A binder for this site has to satisfy two kinds of chemistry at once. The target, a helix-turn-helix transcriptional regulator from Bacillota, mixes hydrophobic side chains, which favor burial, with charged residues and histidines, which need water or a polar partner. The binder is a nanobody, and both chains are numbered sequentially, with no antibody numbering scheme.

Target sequence: MTASHRVGRILRRYRLEHHLSQEAMADLCEISTRHYCDLENGCTNPKLDTVERVFDALHLSFCLLDRPDFHWTEEEI

Starting nanobody: QVQLVESGGGSVQAGGSLRLSCAASGSIDYNYLPGWYRQAPGKQRELVAAITYRGRTHYADFVKGRFTISRDNAKNTVYLQMNSLKPEDTAVYYCKATKSSRDGSPPAEDYWGQGTQVTVSS

Backbone model:
Amino acid sequence: MTASHRVGRILRRYRLEHHLSQEAMADLCEISTRHYCDLENGCTNPKLDTVERVFDALHLSFCLLDRPDFHWTEEEI
Amino acid sequence: QVQLVESGGGSVQAGGSLRLSCAASGSIDYNYLPGWYRQAPGKQRELVAAITYRGRTHYADFVKGRFTISRDNAKNTVYLQMNSLKPEDTAVYYCKATKSSRDGSPPAEDYWGQGTQVTVSS
């Protein structure tokens, strides 16, 4: 799994755990909804500064990217 | 564990204002995403607004600039200022704080208040 896809999965997990729409996540991350959707889906290769800013906005740790066995905590689908 | 207590609900005529408060028994720090939800009888609970520790906000579309969420971190309290109230805003309003699973463990936990009734008459 690429780093871009790991970023997307982490963001999706956060969103589902907090019962948020993609629009809500975009607001909280201070980016456009289109940009957020691209990040969540892994459709872009984002700059590291972008990932850092988004994770900081949500208080997510970069250590999540270093967890190769990262799992969803619920039946997200 | 955090306990949340809402206050400030009541009855008001359309066009009026109310300010809801949600007092937390413990610190609602960086690890929490507090917000306000509402549920009218026979309808699904819906998000009204959310606010991060640093004050980033999200509002549902039906708010249309009428409501403002804010927080006072020193008092562990989250507020919802509701202006230009309409009869369709009538609902029980709940405060929620979701603790983030920042490092992937443990799973996120939801903490809910008991709710406060808001009634807007025409």

All structures here, and all verdicts on whether binding rises, falls or holds, come from computation and not from measurement.

In the starting model, the binder's CDR1 lies against target His18, Leu20, Leu28 and His59. CDR2 meets the acidic Asp27, Glu30 and Asp56, while CDR3 reaches Arg13, Glu17, His19 and Arg67. Every mutation is in the nanobody. Each mutant is compared with the parent, the best design so far, and its mutations are kept only if it does better.

## Thr57Pro/Ser101Gly

Thr57Pro/Ser101Gly is predicted to weaken binding to the target. In the parent, Ser101 of CDR3 hydrogen-bonds to target Arg13 and Glu17, while Thr57 of CDR2 only grazes target Asp27 and Leu28. The mutant cannot be placed reliably, so its contacts are unknown. Glycine removes the serine hydroxyl and proline restricts the backbone, and either could be responsible.

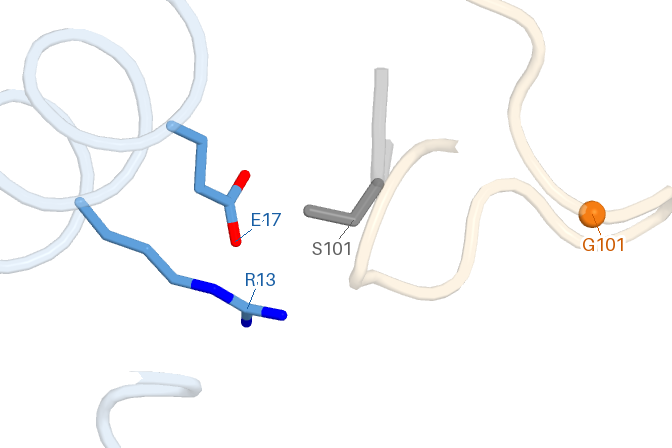
Ser101Gly, overlaid on the parent's pose, near target Arg13 and Glu17, with the old side chain gray, the new one orange and target residues blue. Here and below, any dashes link polar atoms that lie close in one sampled model; some don't hold up in repeat predictions, and the text doesn't count them.

## Arg54Met/Ser100Asn

As far as binding the target goes, Arg54Met/Ser100Asn is predicted to be detrimental. Arg54 in CDR2 forms a salt bridge with target Asp56 and rests on target His59. Ser100 in CDR3 brushes target Tyr14 and His18. Methionine gives up the charge and asparagine adds bulk, but with no dependable model of the complex, neither can be singled out.

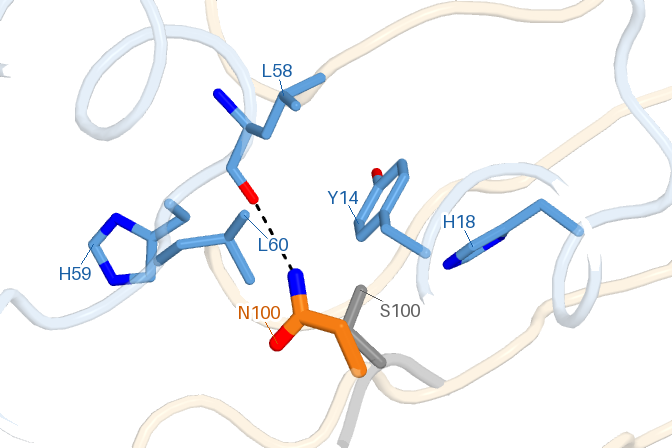
Ser100Asn with target Tyr14, His18, Leu58, His59 and Leu60.

## Tyr59Trp/Ser101Val

The computed outcome of Tyr59Trp/Ser101Val for engagement of the target is a loss. The binder's Tyr59, in CDR2, has no consistent contact to give up. Valine, however, cannot reproduce the side-chain hydrogen bonds of Ser101 to target Arg13 and Glu17. That is the likelier cause, although the mutant's pose is uncertain.

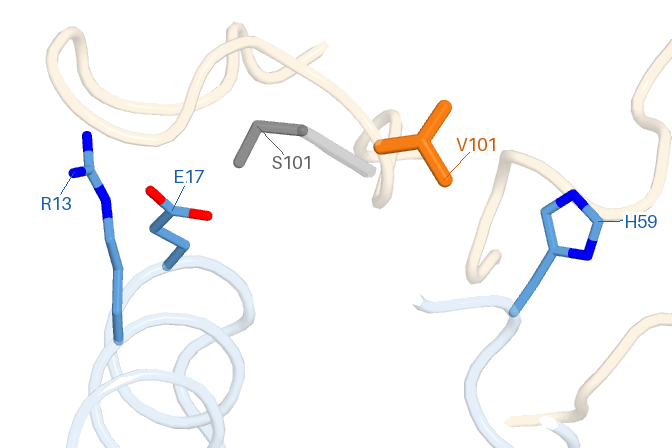
Ser101Val beside target Arg13, Glu17 and His59.

## Tyr30Phe/Leu33Phe

Tyr30Phe/Leu33Phe weakens predicted binding. Both positions are in CDR1, where Tyr30 leans on target His59 and Leu33 nestles among target His18, Leu20 and Leu28. No clear binding mode emerges. Phenylalanine keeps position 33 hydrophobic, but its rigid ring may fit poorly there, and position 30 loses a hydroxyl at the same time.

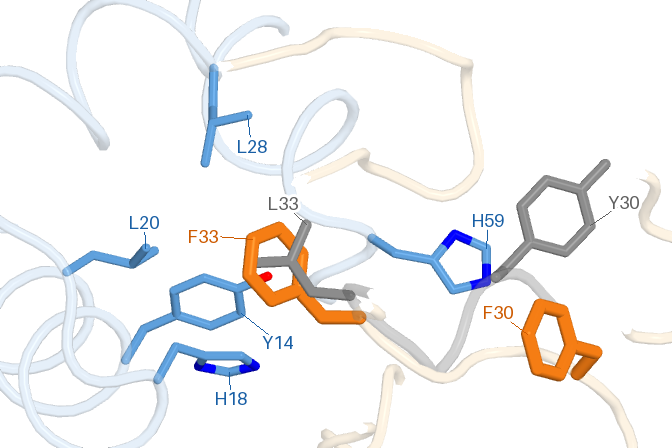
Tyr30Phe and Leu33Phe with target Tyr14, His18, Leu20, Leu28 and His59.

## Tyr30Ala/Leu33Ala

For binding, Tyr30Ala/Leu33Ala is expected to be detrimental. The same two CDR1 side chains shrink to methyl groups, and the binder's placement is again unresolved. Alanine at 33 probably falls short of target Leu20 and Leu28, while alanine at 30 offers target His59 little surface and no polar group.

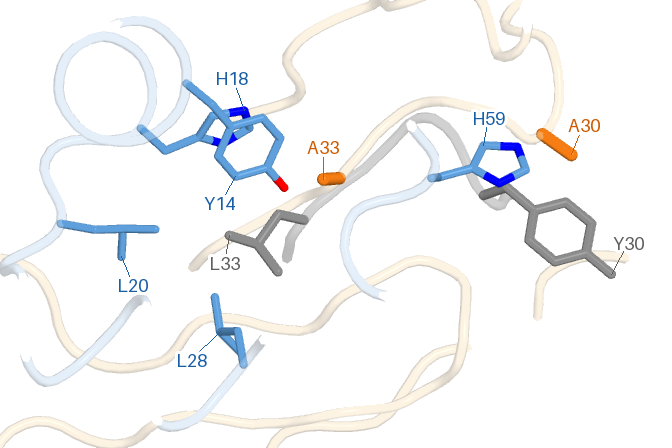
Tyr30Ala and Leu33Ala with target Tyr14, His18, Leu20, Leu28 and His59.

## Tyr53Ala/Ser101Glu

The modelled result of Tyr53Ala/Ser101Glu is a loss of engagement, with no trustworthy pose. Tyr53 in CDR2 has only a glancing contact with target His59. Glutamate at 101 might pair with target Arg13, but it would also bring negative charge toward target Glu17. A small, neutral hydroxyl plausibly suits these opposite charges better.

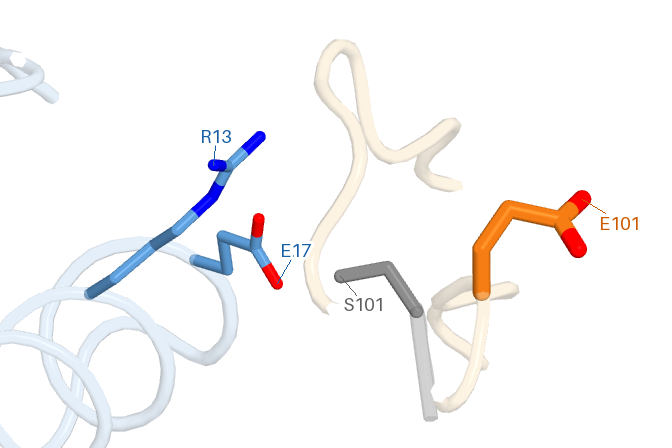
Ser101Glu near target Arg13 and Glu17.

## Arg102Tyr/Gly104Tyr

Arg102Tyr/Gly104Tyr leaves predicted binding essentially unchanged. In the parent's CDR3, Arg102 hydrogen-bonds to the backbone of target His59 and touches target Leu60. Tyr102 instead lies against target Ile10, Arg13, Tyr14, Leu60, Leu64 and Phe70, with hydrogen bonds to the Ile10 backbone and from its own backbone to Arg67. Tyr104 rests on target Arg67, whereas glycine only skimmed Arg13 and Leu64.

The contacts do not explain why this richer packing brings no gain. The starting design remains the parent.

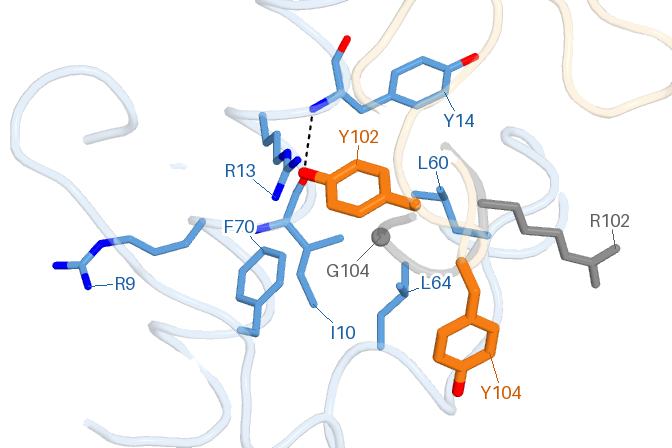
Arg102Tyr and Gly104Tyr among target Arg9, Ile10, Arg13, Tyr14, Leu60, Leu64 and Phe70.

## Pro107Ile/Asp110Asn

In terms of predicted binding, Pro107Ile/Asp110Asn is detrimental. In CDR3, Asp110 hydrogen-bonds to target His19, and Pro107 makes no lasting contact. Asparagine can still form hydrogen bonds, so the cost may come from losing proline's hold on the loop's shape. The mutant's model is too uncertain to settle this.

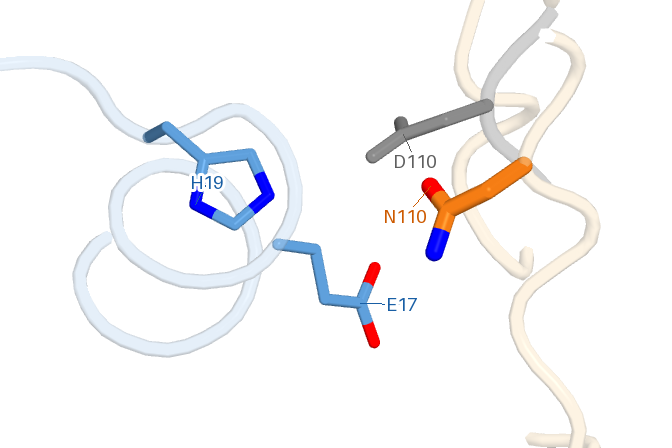
Asp110Asn with target Glu17 and His19.

## Thr98Gln/Arg102Ile

The computed outcome of Thr98Gln/Arg102Ile is no real change in engagement. CDR3 position 98 trades packing on target His18 for a hydrogen bond to the target's Glu17 backbone. Ile102 exchanges arginine's contacts for packing against target Ile10, Arg13 and Leu64, and the binder's Ala108 loses touch with Glu17. Gains and losses may cancel, and neither mutation is kept.

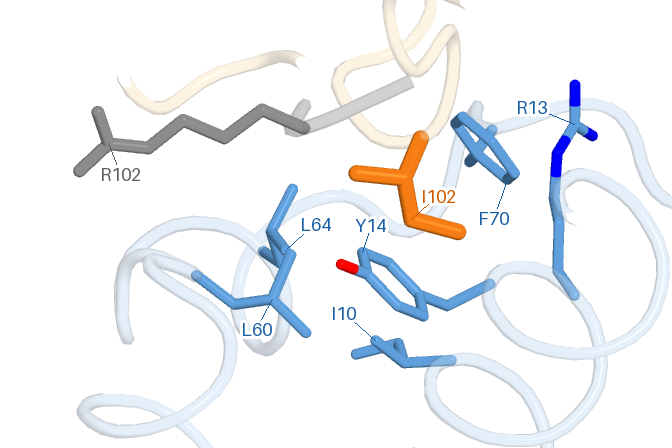
Arg102Ile, with the parent overlaid on the new pose, among target Ile10, Arg13, Tyr14, Leu60, Leu64 and Phe70.

## Leu33Phe/Lys96Ser

Leu33Phe/Lys96Ser is predicted to weaken binding sharply. Phenylalanine again replaces the leucine that fits against target His18, Leu20 and Leu28, and no credible pose results. The drop is larger than with Tyr30Phe/Leu33Phe, so Lys96, at the base of CDR3, may matter more than its faint contacts with target His18 and His19 suggest.

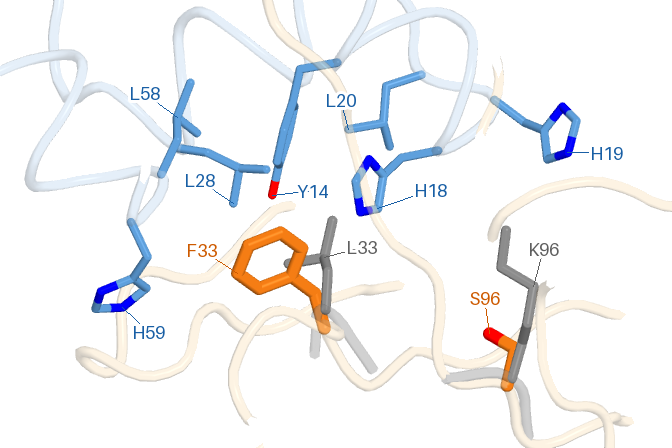
Leu33Phe and Lys96Ser, overlaid on the parent's pose, near target Tyr14, His18, His19, Leu20 and Leu28.

## Arg56Leu/Gly104Asn

As far as modelled binding goes, Arg56Leu/Gly104Asn is highly detrimental. The binder's Arg56, in CDR2, lies along target Leu28, Glu30 and Ala57 and forms a salt bridge with Glu30. Leucine could offer some packing but no charge. Since position 104 accepted tyrosine in a neutral mutant, the arginine is the stronger suspect, though the new contacts cannot be determined.

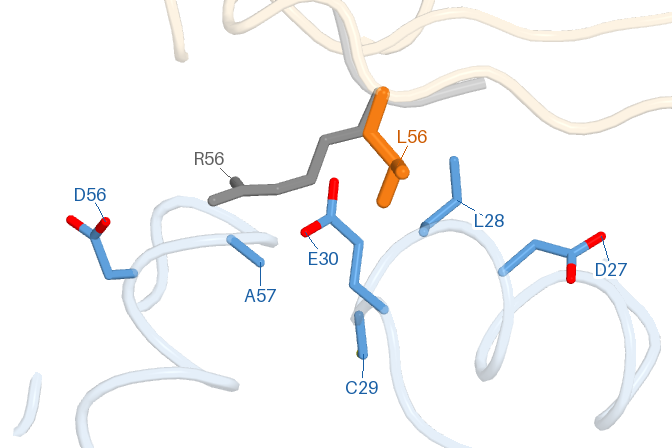
Arg56Leu, overlaid on the parent's pose, near target Asp27, Leu28, Glu30, Asp56 and Ala57.

## Leu33Ser/Tyr53Asn

The predicted outcome of Leu33Ser/Tyr53Asn is a loss, and the complex is poorly defined. Serine is small and polar, an unlikely partner for target Leu20 and Leu28. Asparagine also removes the ring that Tyr53 holds near target His59, which may add to the cost.

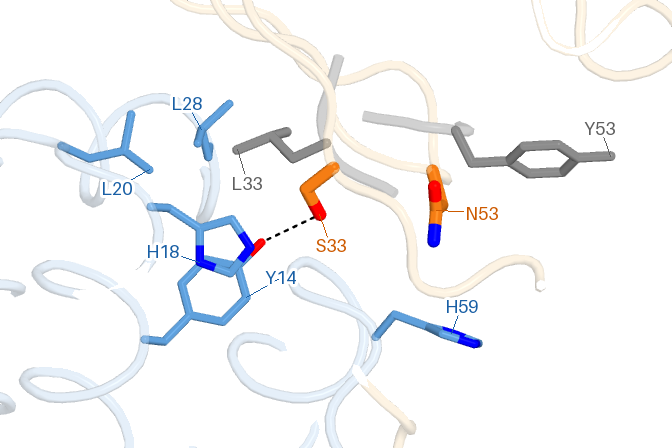
Leu33Ser and Tyr53Asn with target Tyr14, His18, Leu20, Leu28 and His59.

## Tyr30Leu/Pro107Ser

Tyr30Leu/Pro107Ser is expected to weaken binding to the target. Leucine offers target His59 neither a ring nor a hydroxyl, and serine may loosen CDR3. There is no reliable pose to inspect, but both replacements of Pro107 have accompanied losses, consistent with a role in shaping the loop.

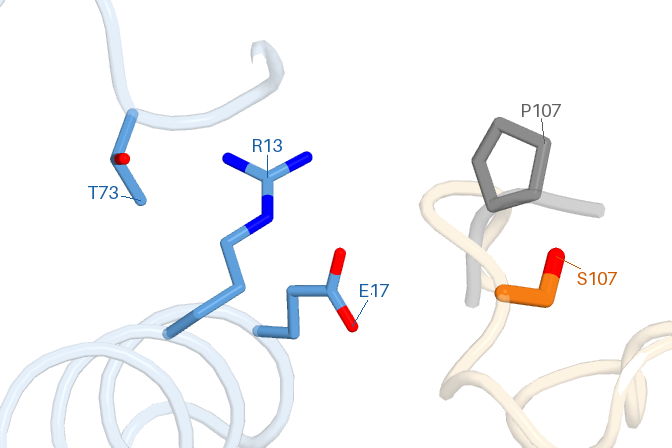
Pro107Ser with target Arg13, Glu17 and Thr73.

## Leu33Tyr/Arg56Trp

For predicted binding, Leu33Tyr/Arg56Trp is severely detrimental. Large rings replace two binder residues that both touch target Leu28, and tryptophan cannot form the salt bridge with target Glu30. The binder finds no convincing position. Crowding and the missing charge are both plausible causes.

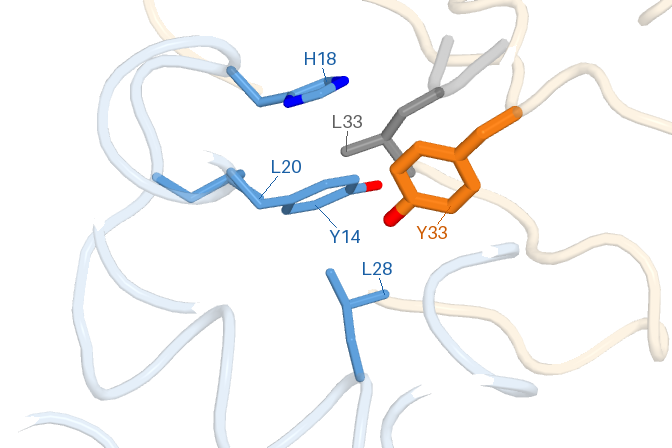
Leu33Tyr beside target Tyr14, His18, Leu20 and Leu28.

## Thr57Phe/Tyr59Lys

The modelled outcome of Thr57Phe/Tyr59Lys for engagement is little or no change. Phe57 skims target Asp27 and Leu28 just as threonine did. Lys59 comes near target Asp27 without forming a salt bridge, and the binder's His58 loses its packing on Leu28. These two CDR2 positions appear peripheral, and the parent is still the starting design.

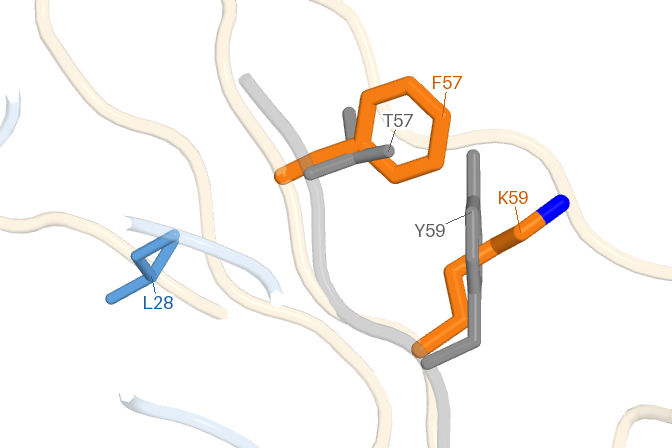
Thr57Phe and Tyr59Lys with target Leu28.

## Tyr30Ser/Arg102Phe

Tyr30Ser/Arg102Phe is predicted to strengthen binding to the target. Ser30 stays against target His59 and adds a hydrogen bond that tyrosine did not make. Phe102 gives up arginine's bond to the His59 backbone and settles among target Ile10, Arg13, Tyr14, Leu60, Leu64 and Phe70, a largely hydrophobic patch well suited to a nonpolar ring.

Tyr102 reached the same residues without a net gain, so this packing alone may not explain the improvement. Both mutations pass into the new parent.

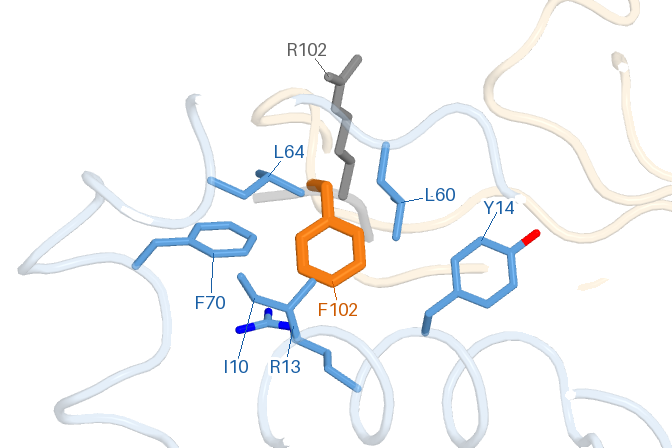
Arg102Phe, with the previous binder overlaid on the new pose, among target Ile10, Arg13, Tyr14, Leu60, Leu64 and Phe70.

## Ser100Thr/Phe102Asp

As far as binding goes, Ser100Thr/Phe102Asp is computed to be strongly detrimental. Ser100 only brushes target Glu17 and His18, and threonine is a modest change. Aspartate, by contrast, replaces the ring in the hydrophobic patch with a short, charged group that is costly to strip of water. This probably dominates, although the pose is unresolved. The parent keeps Ser100 and Phe102.

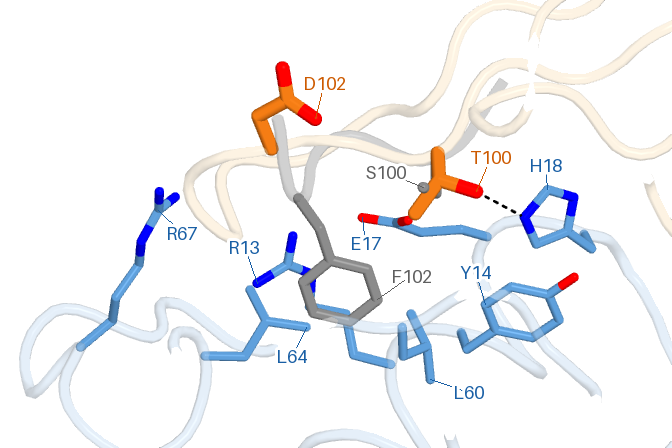
Ser100Thr and Phe102Asp near target Arg13, Tyr14, Glu17, His18, Leu60 and Leu64.

## Ala108Arg/Asp110His

The predicted outcome of Ala108Arg/Asp110His for engagement of the target is an improvement. In CDR3, Ala108 rested on target Glu17, whereas the longer Arg108 reaches target Ile77, packing against it and hydrogen-bonding to its backbone. His110 loses aspartate's hydrogen bond and only grazes target His19. The new contact may help, as may removing negative charge near an acidic stretch of the target. Both mutations are carried forward.

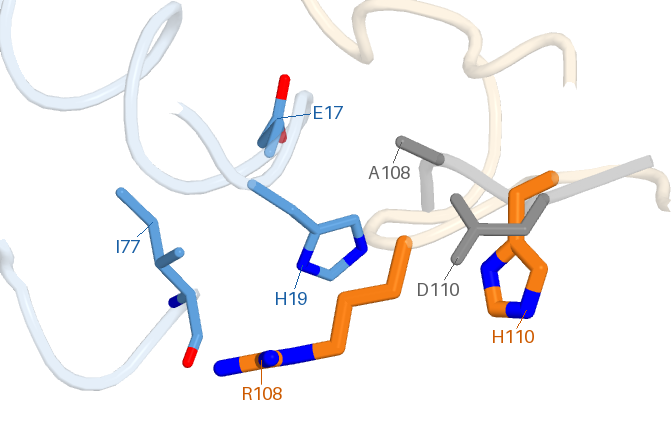
Ala108Arg and Asp110His with target Glu17, His19 and Ile77.

## Arg54Met/Arg108Gly

Arg54Met/Arg108Gly strengthens predicted binding. Met54 exchanges the salt bridge with target Asp56 for packing on target His59, while Gly108 gives up Ile77 and makes no regular contact. The contacts do not readily account for the gain, though exposed polar interactions often contribute little because water competes for them.

Arg54Met also appeared in an earlier losing mutant, which suggests that Ser100Asn or the different background was responsible there. This mutant becomes the parent.

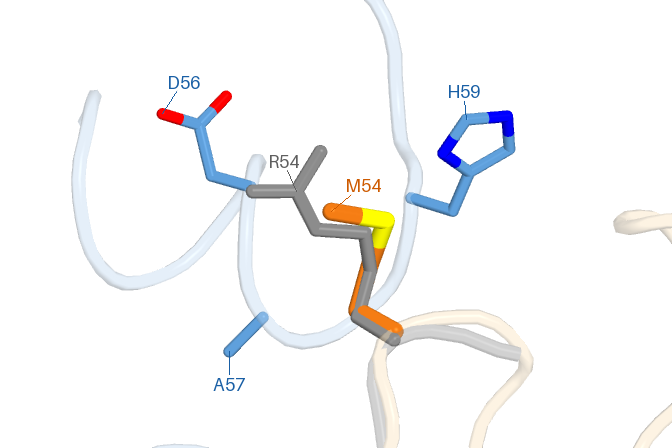
Arg54Met with target Asp56, Ala57 and His59.

## What the target asks of a binder

The best design overall carries Tyr30Ser/Arg54Met/Arg102Phe/Ala108Gly/Asp110His. It is predicted to bind far better than the starting nanobody, with a confidently modelled interface.

Final nanobody: QVQLVESGGGSVQAGGSLRLSCAASGSIDSNYLPGWYRQAPGKQRELVAAITYMGRTHYADFVKGRFTISRDNAKNTVYLQMNSLKPEDTAVYYCKATKSSFDGSPPGEHYWGQGTQVTVSS

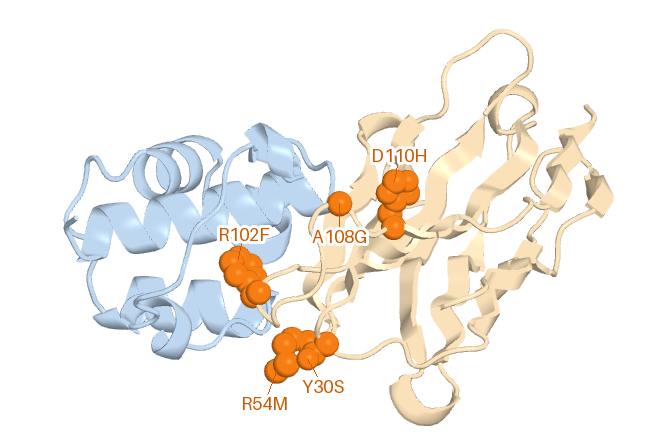
The final complex, with the target pale blue, the binder pale orange and side chains that differ from the start as orange spheres.

Because the mutations came in pairs, the preference at any one position is an inference. The predictions favor a nonpolar ring at binder position 102, filling the patch around target Ile10, Tyr14, Leu60, Leu64 and Phe70. They favor leucine at 33, against target His18 and Leu20, since larger and smaller replacements alike accompanied losses. Target His59 is well served by a small hydrogen-bonding side chain at 30, with Tyr53 and Met54 packed alongside.

Among polar contacts, the predictions favor keeping Ser101 between target Arg13 and Glu17, and Arg56 paired with target Glu30. In the final model, the binder's His58 also hydrogen-bonds to target Asp27, Lys96 to His19, and Thr98 and Ser100 to His18, while Pro107 rests on target Glu76. Positions 108 and 110 seem to need no strong contact of their own.

The predictions argue against negative charge at 101 or 102, resizing Leu33, and replacing Arg56 or Pro107. They give little reason to add bulk at the edge of the interface, or to preserve a salt bridge merely because it is there.